A tryptophan, just past a loop rich in aspartate, is the most distinctive residue of this site on the bacterial ribonuclease VapC. Elsewhere the site offers leucines and phenylalanines, bordered by arginines. The structures and binding outcomes described here are computed predictions, not measurements.

Target sequence: MQARGLIDTGAILALLDADDRWHERCREAFESLRLPLATTPAILAEVFHLLGDHPRDVAATWRFLRSGAVTLLPVTDADSGAMEALMKRYRDRPMDFADATLVHLAEREKLTTILTVDHADFETYRIGKRKRFRVVPTR

Starting design, a 79-residue minibinder with three helices: MSPYEKAYAKAVEEAKNATSEDDRENAQRSINAYQPLIDRDDYRRRAREELDEEVLRAMRAQRQRVDASWERRTGEPAN

The two are predicted to dock like this:
Amino acid sequence: MQARGLIDTGAILALLDADDRWHERCREAFESLRLPLATTPAILAEVFHLLGDHPRDVAATWRFLRSGAVTLLPVTDADSGAMEALMKRYRDRPMDFADATLVHLAEREKLTTILTVDHADFETYRIGKRKRFRVVPTR
Amino acid sequence: MSPYEKAYAKAVEEAKNATSEDDRENAQRSINAYQPLIDRDDYRRRAREELDEEVLRAMRAQRQRVDASWERRTGEPAN
């Protein structure tokens, strides 16, 4: 099974919350994408931190994450040098670790599409030397 | 019909009409994704409706108290 794109924290939360300002646009973008979308444990840590601990919210989030729409891919010691290099590359516009895992995963898995609400950051980031993300939904 | 319900129905049609295993699998992943999203939207909507009903019940009860107080003071029906 090959991932078809990436998904970040903000997009996951937006899909799960009808009151999120990005809900409709993320839903429409999600409808247009082929599945699964890859993410990382660092992204999930952010999701559950922001979501809080209400059992119904946690359960709904896990049902979505385990539906087959999302595939959780590892980031291990073998990836650590690349992660450090990315955070050094973007030190003037600091890249958080979770974003670094996604940018690295894009290169490692040869993916270009990301479902995100953080257009400013992902329009800035590059995959490898010069490749741009295809950022959805569009602004 | 909610937007996720519309997306679910579209994915069901795509699964029926799929001509490759890739397309069938993609449609099935979408179907499976939309069910928990629909269920969450339904839960939040019902919770909001229950709160609204409690507010309306409280408002009606207050109106009845006001009307009853008026009728005791005046001997006339409230309108």
């Amino acid at each position: 099974m090959q991932a078809r794109g990436l998904i970040d924290t903000g997009a996951i939360l937006a899909l799960l919350d009808a009151d999120d300002r990005w809900h409709e646009r993320c839903r429409e973008a999600f409808e247009s994408l082929r599945l699964p979308l890859a993410t990382t444990p660092a992204i999930l840590a952010e999701v559950f931190h922001l979501l809080g601990d209400h059992p119904r919210d946690v359960a709904a989030t896990w049902r979505f994450l385990r539906s087959g729409a999302v595939t959780l891919l590892p980031v291990t010691d073998a990836d650590s040098g690349a992660m450090e290099a990315l955070m050094k590359r973007y030190r003037d516009r600091p890249m958080d670790f979770a974003d670094a895992t996604l940018v690295h995963l894009a290169e490692r898995e040869k993916l270009t599409t990301i479902l995100t609400v953080d257009h400013a950051d992902f329009e800035t980031y590059r995959i490898g030397k010069r490749k741009r993300f295809r950022v959805v939904p569009t602004r | 019909m909610s937007p996720y319900e519309k997306a679910y129905a579209k994915a069901v049609e795509e699964a029926k009409n799929a001509t490759s295993e890739d397309d069938r699998e993609n449609a099935q992943r979408s179907i499976n994704a939309y069910q928990p999203l629909i269920d969450r939207d339904d839960y939040r909507r019902r919770a909001r409706e229950e709160l609204d009903e409690e507010v309306l019940r409280a408002m009606r009860a207050q109106r009845q108290r006001v009307d009853a107080s008026w009728e005791r003071r005046t001997g006339e029906p409230a309108n």

At the start, the binder's second helix supplies most of the interface. Its Ala33, Tyr34, Pro36 and Leu37 cover the target's Leu16, Phe30 and Phe64, with salt bridges on either side. The first helix adds contacts around target Arg27. Each trial alters the incumbent, the best design so far, and is judged against it.

Trial 1 makes A33L/P36K/R48I and is predicted to bind far worse. In the incumbent, Ala33 and Pro36 rest against target Phe64, and binder Arg48 pairs with target Asp19. The variant cannot be placed reliably. Crowding, a charge beside a nonpolar patch and a missing salt bridge are all plausible causes.

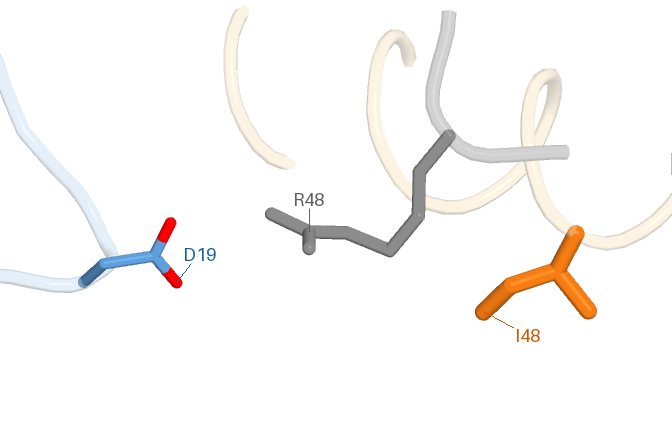
Binder change R48I near target Asp19, with the old side chain gray, the new one orange and the target residue blue. Dashes in these pictures mark polar contacts in a single prediction; the text goes by what most predictions agree on, which may be fewer bonds.

Trial 2, P3L/Y4H, is far inferior by the score. Both original residues lean on target Arg27, and binder Tyr4 also touches target His23 and hydrogen-bonds to the backbone of target Leu15. Histidine may not reach that far, or leucine may disturb the start of the helix, but no dependable complex emerges to settle it.

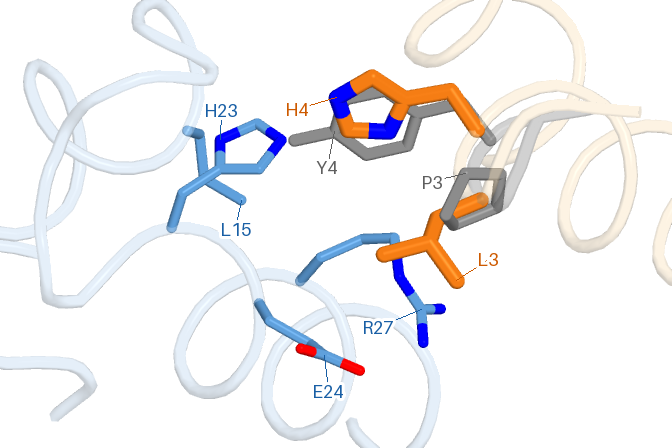
Binder changes Y4H/P3L with target Leu15, His23, Glu24 and Arg27.

With N26E/R29F/R44Y, trial 3 is predicted to bind much worse. Binder Asn26 and Arg29 normally hydrogen-bond to the target backbone at Leu35 and Gly68, while binder Arg44 pairs with target Asp17 and Asp19. Glutamate and phenylalanine side chains cannot donate such bonds, and tyrosine has no charge. The variant's position is uncertain, so these remain candidate explanations.

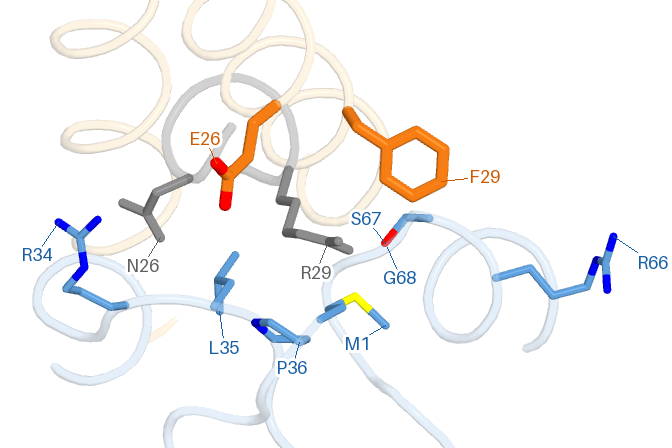
Binder changes R29F/N26E near target Arg34, Leu35, Pro36 and Gly68.

Trial 4 introduces D23K/N26S/Y43P and is inferior by the score, by a wide margin. It finds no convincing placement. Lysine reverses the charge that pairs with target Arg34, and serine shortens the side chain that reaches target Leu35. Proline removes the ring lying against target Arg56 and probably strains the binder's helix too.

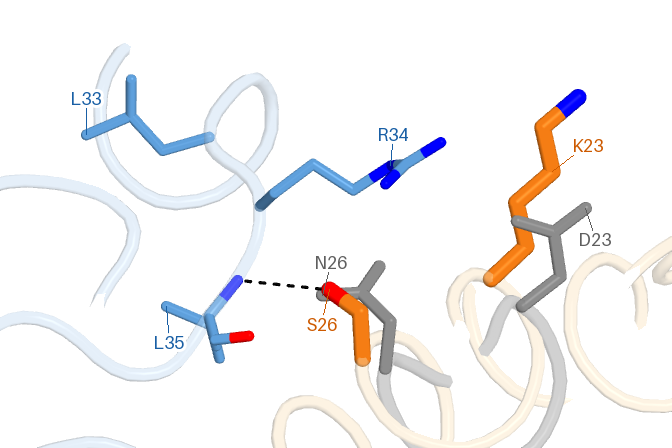
Binder changes N26S/D23K beside target Leu33, Arg34 and Leu35.

Trial 5 makes Q35E/R44K/W70Y and is predicted to bind better, so it becomes the incumbent. The contacts do not explain the gain. Binder position 35 only grazes target Arg63 before and after, and binder position 70 has no lasting contact either way. Lys44 even gives up the salt bridges that arginine makes to target Asp17 and Asp19.

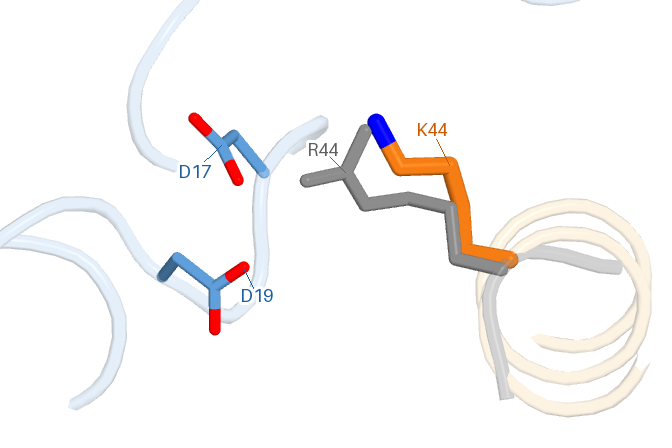
Binder change R44K with target Asp17 and Asp19.

For trial 6, R29K/L37Y, the prediction is much worse binding. The incumbent's Leu37 fits against target Leu16 and Phe64, and its Arg29 lies along target Met1, Leu35, Pro36 and Gly68. Tyrosine may be too bulky for the leucine's place, though the variant has no trustworthy arrangement and lysine could share the blame.

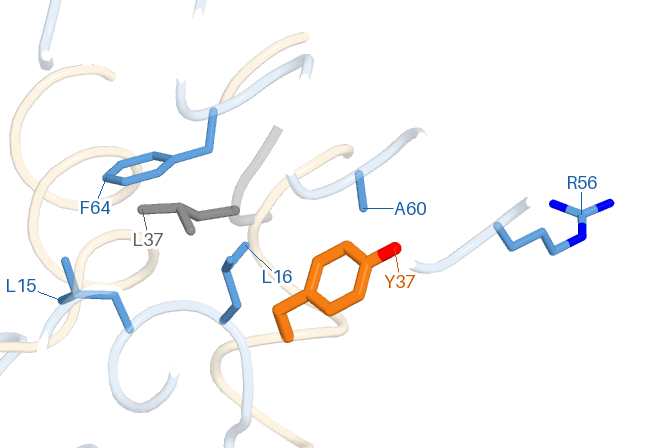
Binder change L37Y among target Leu15, Leu16, Ala60 and Phe64.

Trial 7 combines Y4I/A7K/A33G and is far inferior by the score. No clear binding mode remains. Isoleucine cannot keep the tyrosine's hydrogen bond to target Leu15, and lysine puts a long chain where alanine meets target Glu31. Glycine removes the methyl group resting on target Phe30 and may also loosen the second helix.

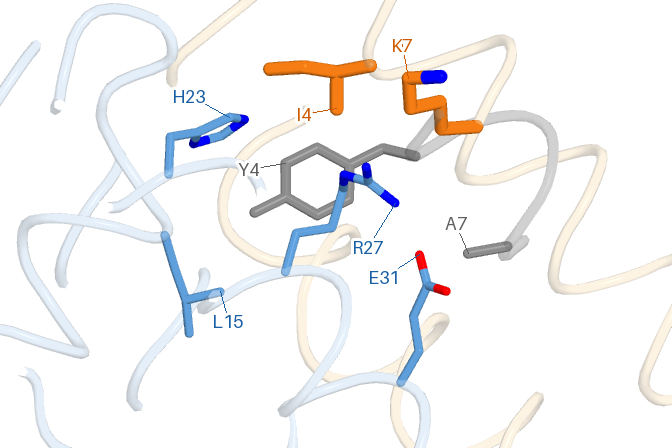
Binder changes Y4I/A7K with target Leu15, His23, Arg27 and Glu31.

R29Y/Y34D/E35P, in trial 8, is predicted to bind far worse. Binder Tyr34 ordinarily touches target Phe30, a poor neighbor for aspartate, and replacing binder Arg29 removes the group bonded to target Gly68. A new proline directly before binder Pro36 probably distorts the helix. The modelled complex is too uncertain to separate these effects.

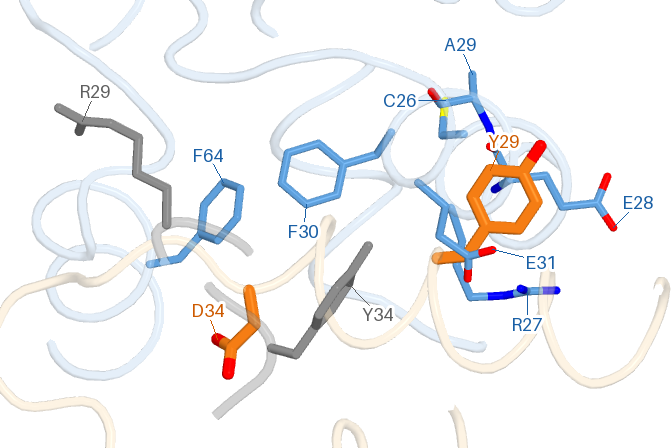
Binder changes R29Y/Y34D near target Arg27, Phe30, Glu31 and Phe64.

Trial 9 makes A7G/P36S/L37P, and the result is greatly inferior by the score. The original residues contact target Glu31, Arg63, Phe64 and Leu16, whereas the variant has no settled position. Less nonpolar cover for target Phe64 and less stable binder helices are both reasonable inferences.

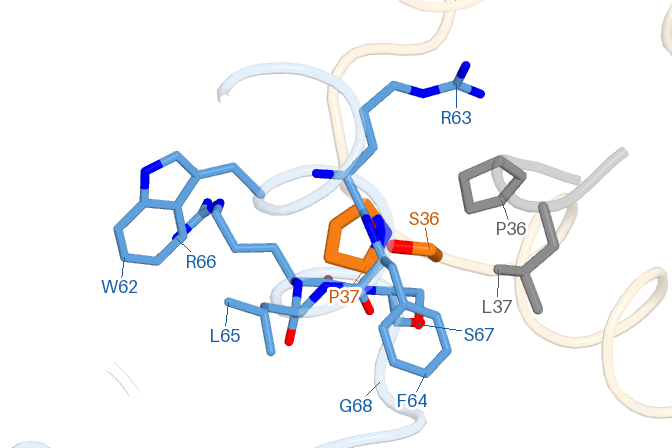
Binder changes L37P/P36S beside the target stretch from Trp62 to Gly68.

Trial 10, Y4N/E54D, is predicted to bind far better, and both changes carry forward. Binder Asn4 loses the tyrosine's hydrogen bond to target Leu15 and only brushes target His23 and Arg27. Binder position 54 has no stable contact in either form.

The gains appear elsewhere. Binder Lys44 and Arg63 now pair with target Asp17, and binder Gln62 meets target Leu51, while binder Asp22 loses its salt bridges to target Arg4 and Arg34. A smaller residue at position 4 may let the third helix settle onto the target, although the two changes are not tested separately.

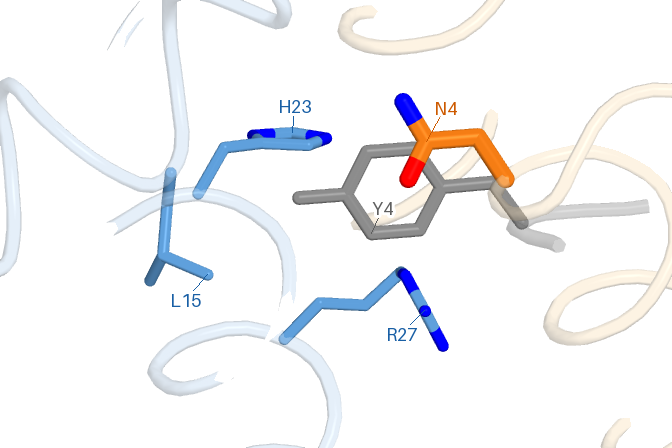
Binder change Y4N with target Leu15, His23 and Arg27.

Trial 11 applies R40K/Y70H/A78V and is far inferior by the score. In the incumbent, Arg40 bonds to the backbone of target Leu16 and pairs with target Asp57. Binder Tyr70 now hydrogen-bonds to target Trp22 and touches target Val117, while binder Ala78 hardly reaches target Arg21. The variant docks nowhere convincingly. Lysine may fail to span both of arginine's partners, and histidine may fall short of the tryptophan.

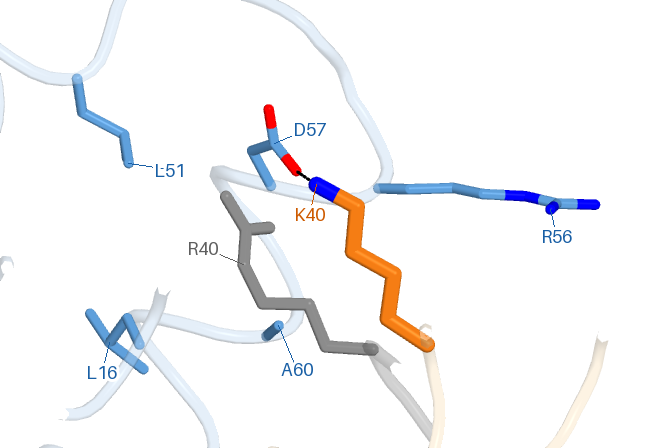
Binder change R40K among target Leu16, Leu51, Arg56, Asp57 and Ala60.

With P3K/N4Y/R63N, trial 12 is predicted to bind much worse. Binder Lys3 still touches target Arg27, and Tyr4 recovers its bond to target Leu15, but binder Asn63 loses the salt bridges to target Asp17 and Asp20. The binder shifts, gaining a contact with target Glu31 while its Arg48, Gln62 and Arg65 lose interactions with target Asp19, Leu51 and Leu50, respectively. This suggests that the restored first-helix contacts are worth less than those surrendered.

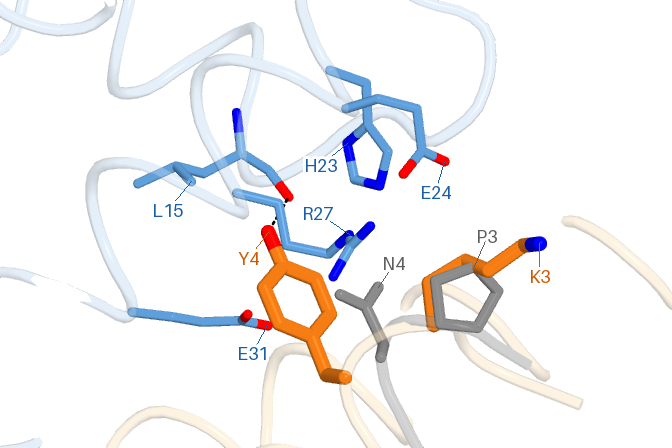
Binder changes N4Y/P3K near target Leu15, His23, Arg27 and Glu31.

Trial 13, D23N/P36R/R65H, proves greatly inferior by the score. Asparagine removes the charge paired with target Arg34, and the new arginine would sit beside target Arg63, where repulsion is likely. Histidine may also miss the target backbone at Leu50 and Leu51, which binder Arg65 reaches. There is no reliable structure to confirm any of this.

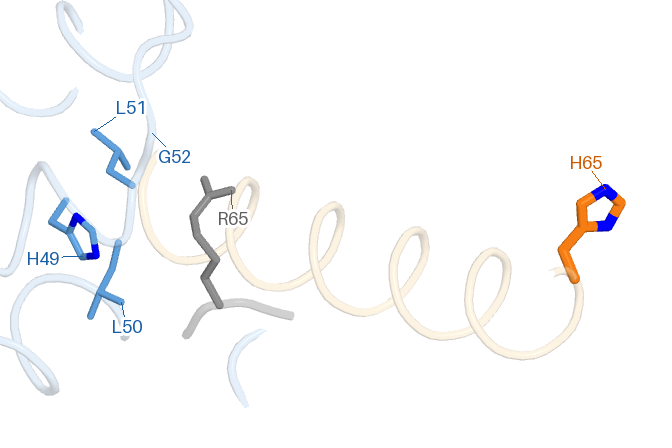
Binder change R65H beside target His49, Leu50, Leu51 and Gly52.

Trial 14 makes R29L/S30Y/V55H and is predicted to bind about as well as the incumbent, which stays. Binder Leu29 still lies against target Leu35 and Gly68 but loses the hydrogen bond and the contacts with target Met1 and Pro36. Binder Tyr30 adds bonds to the target backbone at Phe30 and Leu33, and binder His55 engages target His54, Arg56 and Asp57. Further links form to target Glu31 and Asp99. Gains may offset losses here, and Arg29 is replaceable, at least in this combination.

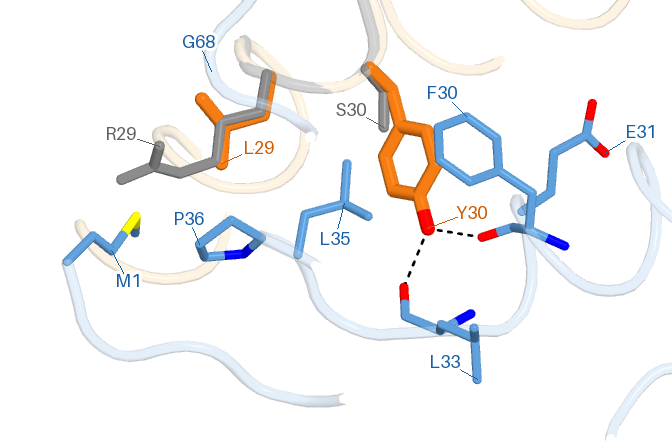
Binder changes R29L/S30Y with target Phe30, Glu31, Leu33, Leu35 and Gly68.

R65M/R73K/A78E leaves trial 15 far inferior by the score. None of the new residues holds a contact. Binder Met65 cannot donate hydrogen bonds to the backbone of target Leu50 and Leu51, and binder Lys73 drops the salt bridge to target Glu46. Binder Tyr70 also loses its bond to target Trp22. The salt bridges of binder Asp22 return, suggesting a tilt away from the third helix.

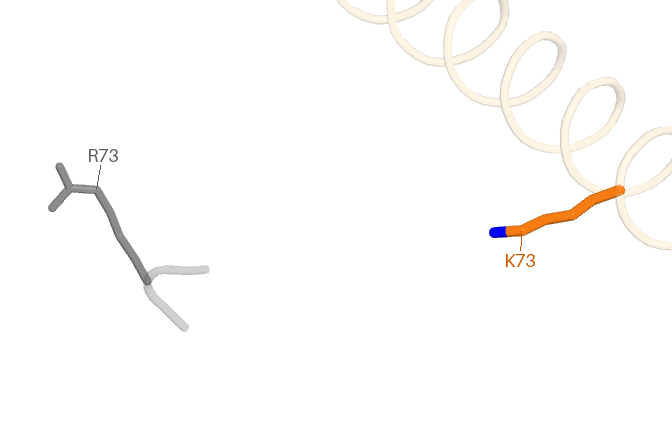
Binder change R73K, with the earlier binder overlaid on the variant's pose.

Trial 16 introduces N26D/Y43S/A78I and is predicted to bind far worse. Aspartate lacks the amide with which binder Asn26 bonds to the backbone of target Leu35, and serine is probably too small to cover target Arg56 as tyrosine does. Binder Ala78 has little contact to lose. With the variant's placement unresolved, no single cause stands out.

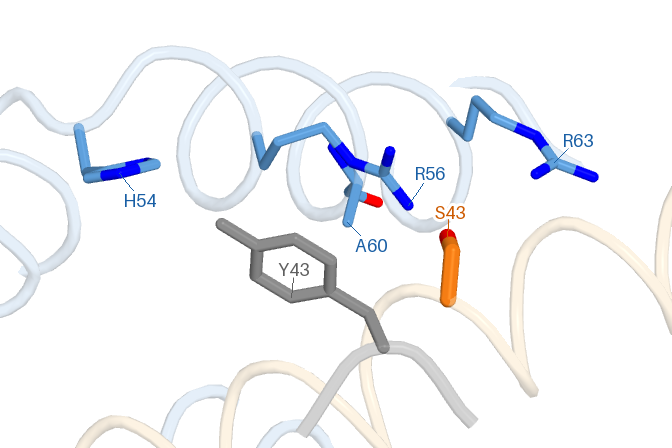
Binder change Y43S near target His54, Arg56, Ala60 and Arg63.

In trial 17, N32G/R63A/R65K is inferior by the score, and by a lot. Binder Gly32 loses the bond to the backbone of target Ser67, Ala63 leaves target Asp17 and Asp20, and Lys65 no longer holds target Leu50 and Leu51. Packing contacts with target Phe64, Leu16 and Leu51 also go, while binder Asp22 regains its salt bridges and binder Asn4 settles on target Arg27. Positive charge alone appears insufficient for the contacts at position 65.

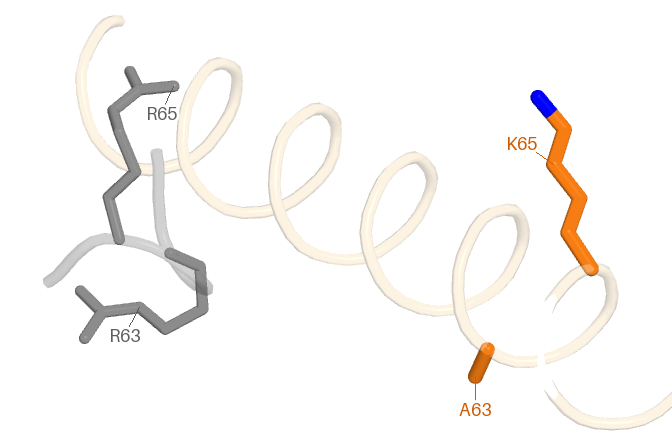
Binder changes R65K/R63A, with the earlier binder overlaid on the variant's pose.

Trial 18 combines S30A/D39E/Q62L and is predicted to bind better, replacing the incumbent. Each position keeps its partner: Ala30 skims target Leu35, Glu39 pairs with target Arg63, and Leu62 rests on target Leu51. Leucine plausibly suits that nonpolar neighbor better, and alanine and glutamate favor helices more than serine and aspartate do.

Elsewhere, binder Asn4 bonds to target His23 and binder Glu35 pairs with target Arg63. Against that, binder Arg46 approaches the like charge of target Arg56, and binder Asp22 and Arg73 lose links to target Arg34 and Glu46. The credit belongs to the changes as a set.

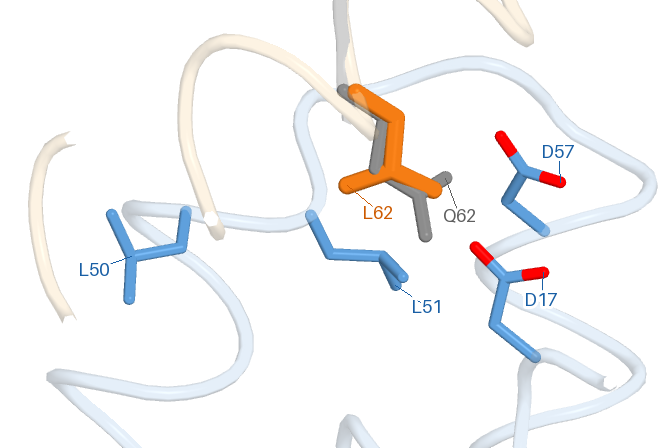
Binder change Q62L with target Asp17, Leu50, Leu51 and Asp57.

Trial 19, Q28E/Y43R, is predicted to bind much worse. Binder Gln28 has no persistent contact, whereas binder Tyr43 lies against target Arg56. Setting one arginine against another is the likelier problem, though the variant yields no credible complex to check.

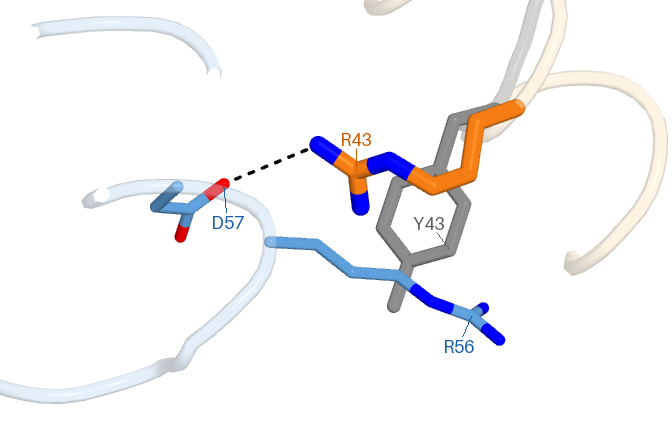
Binder change Y43R beside target Arg56 and Asp57.

The best design overall comes from trial 18 and is predicted to bind far better than the start, with a confidently modelled interface. It carries Y4N/S30A/Q35E/D39E/R44K/E54D/Q62L/W70Y, accumulated in trials 5, 10 and 18.

Final sequence: MSPNEKAYAKAVEEAKNATSEDDRENAQRAINAYEPLIERDDYKRRAREELDEDVLRAMRALRQRVDASYERRTGEPAN

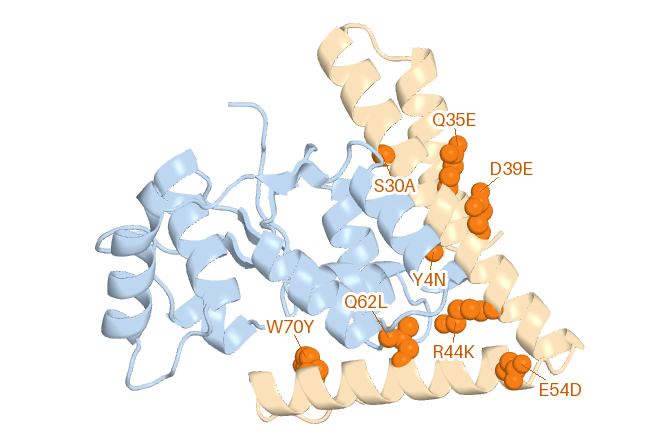
The final complex, with the target pale blue, the binder pale orange and side chains that differ from the start as orange spheres.

The predictions favor a binder that engages this target with both its second and third helices, although every trial bundles changes and single-position preferences are inferred. On the second helix, compact nonpolar Ala33, Pro36 and Leu37, with aromatic Tyr34, cover the target's Leu16, Phe30 and Phe64. Binder Asn26, Asn32 and Arg40 supply hydrogen bonds to the target backbone, and Tyr43 offers target Arg56 a neutral ring. Acidic residues at binder positions 23, 35 and 39 meet target Arg34 and Arg63, while basic ones at 44 and 48 meet the aspartate-rich loop.

On the third helix, the favored residues are Leu62 against target Leu51, Arg63 for target Asp17 and Asp20, Arg65 for the target backbone at Leu50 and Leu51, Tyr70 against target Trp22, and Arg73 among target Asp96, Asp99 and Asp118. A small polar residue at binder position 4 accompanies this arrangement.

The predictions disfavor designs that shorten the third helix's contacting arginines, put bulk or charge into the nonpolar center, add prolines or glycines within helices, or set positive residues against target arginines. Extra contacts alone do not ensure better predicted binding.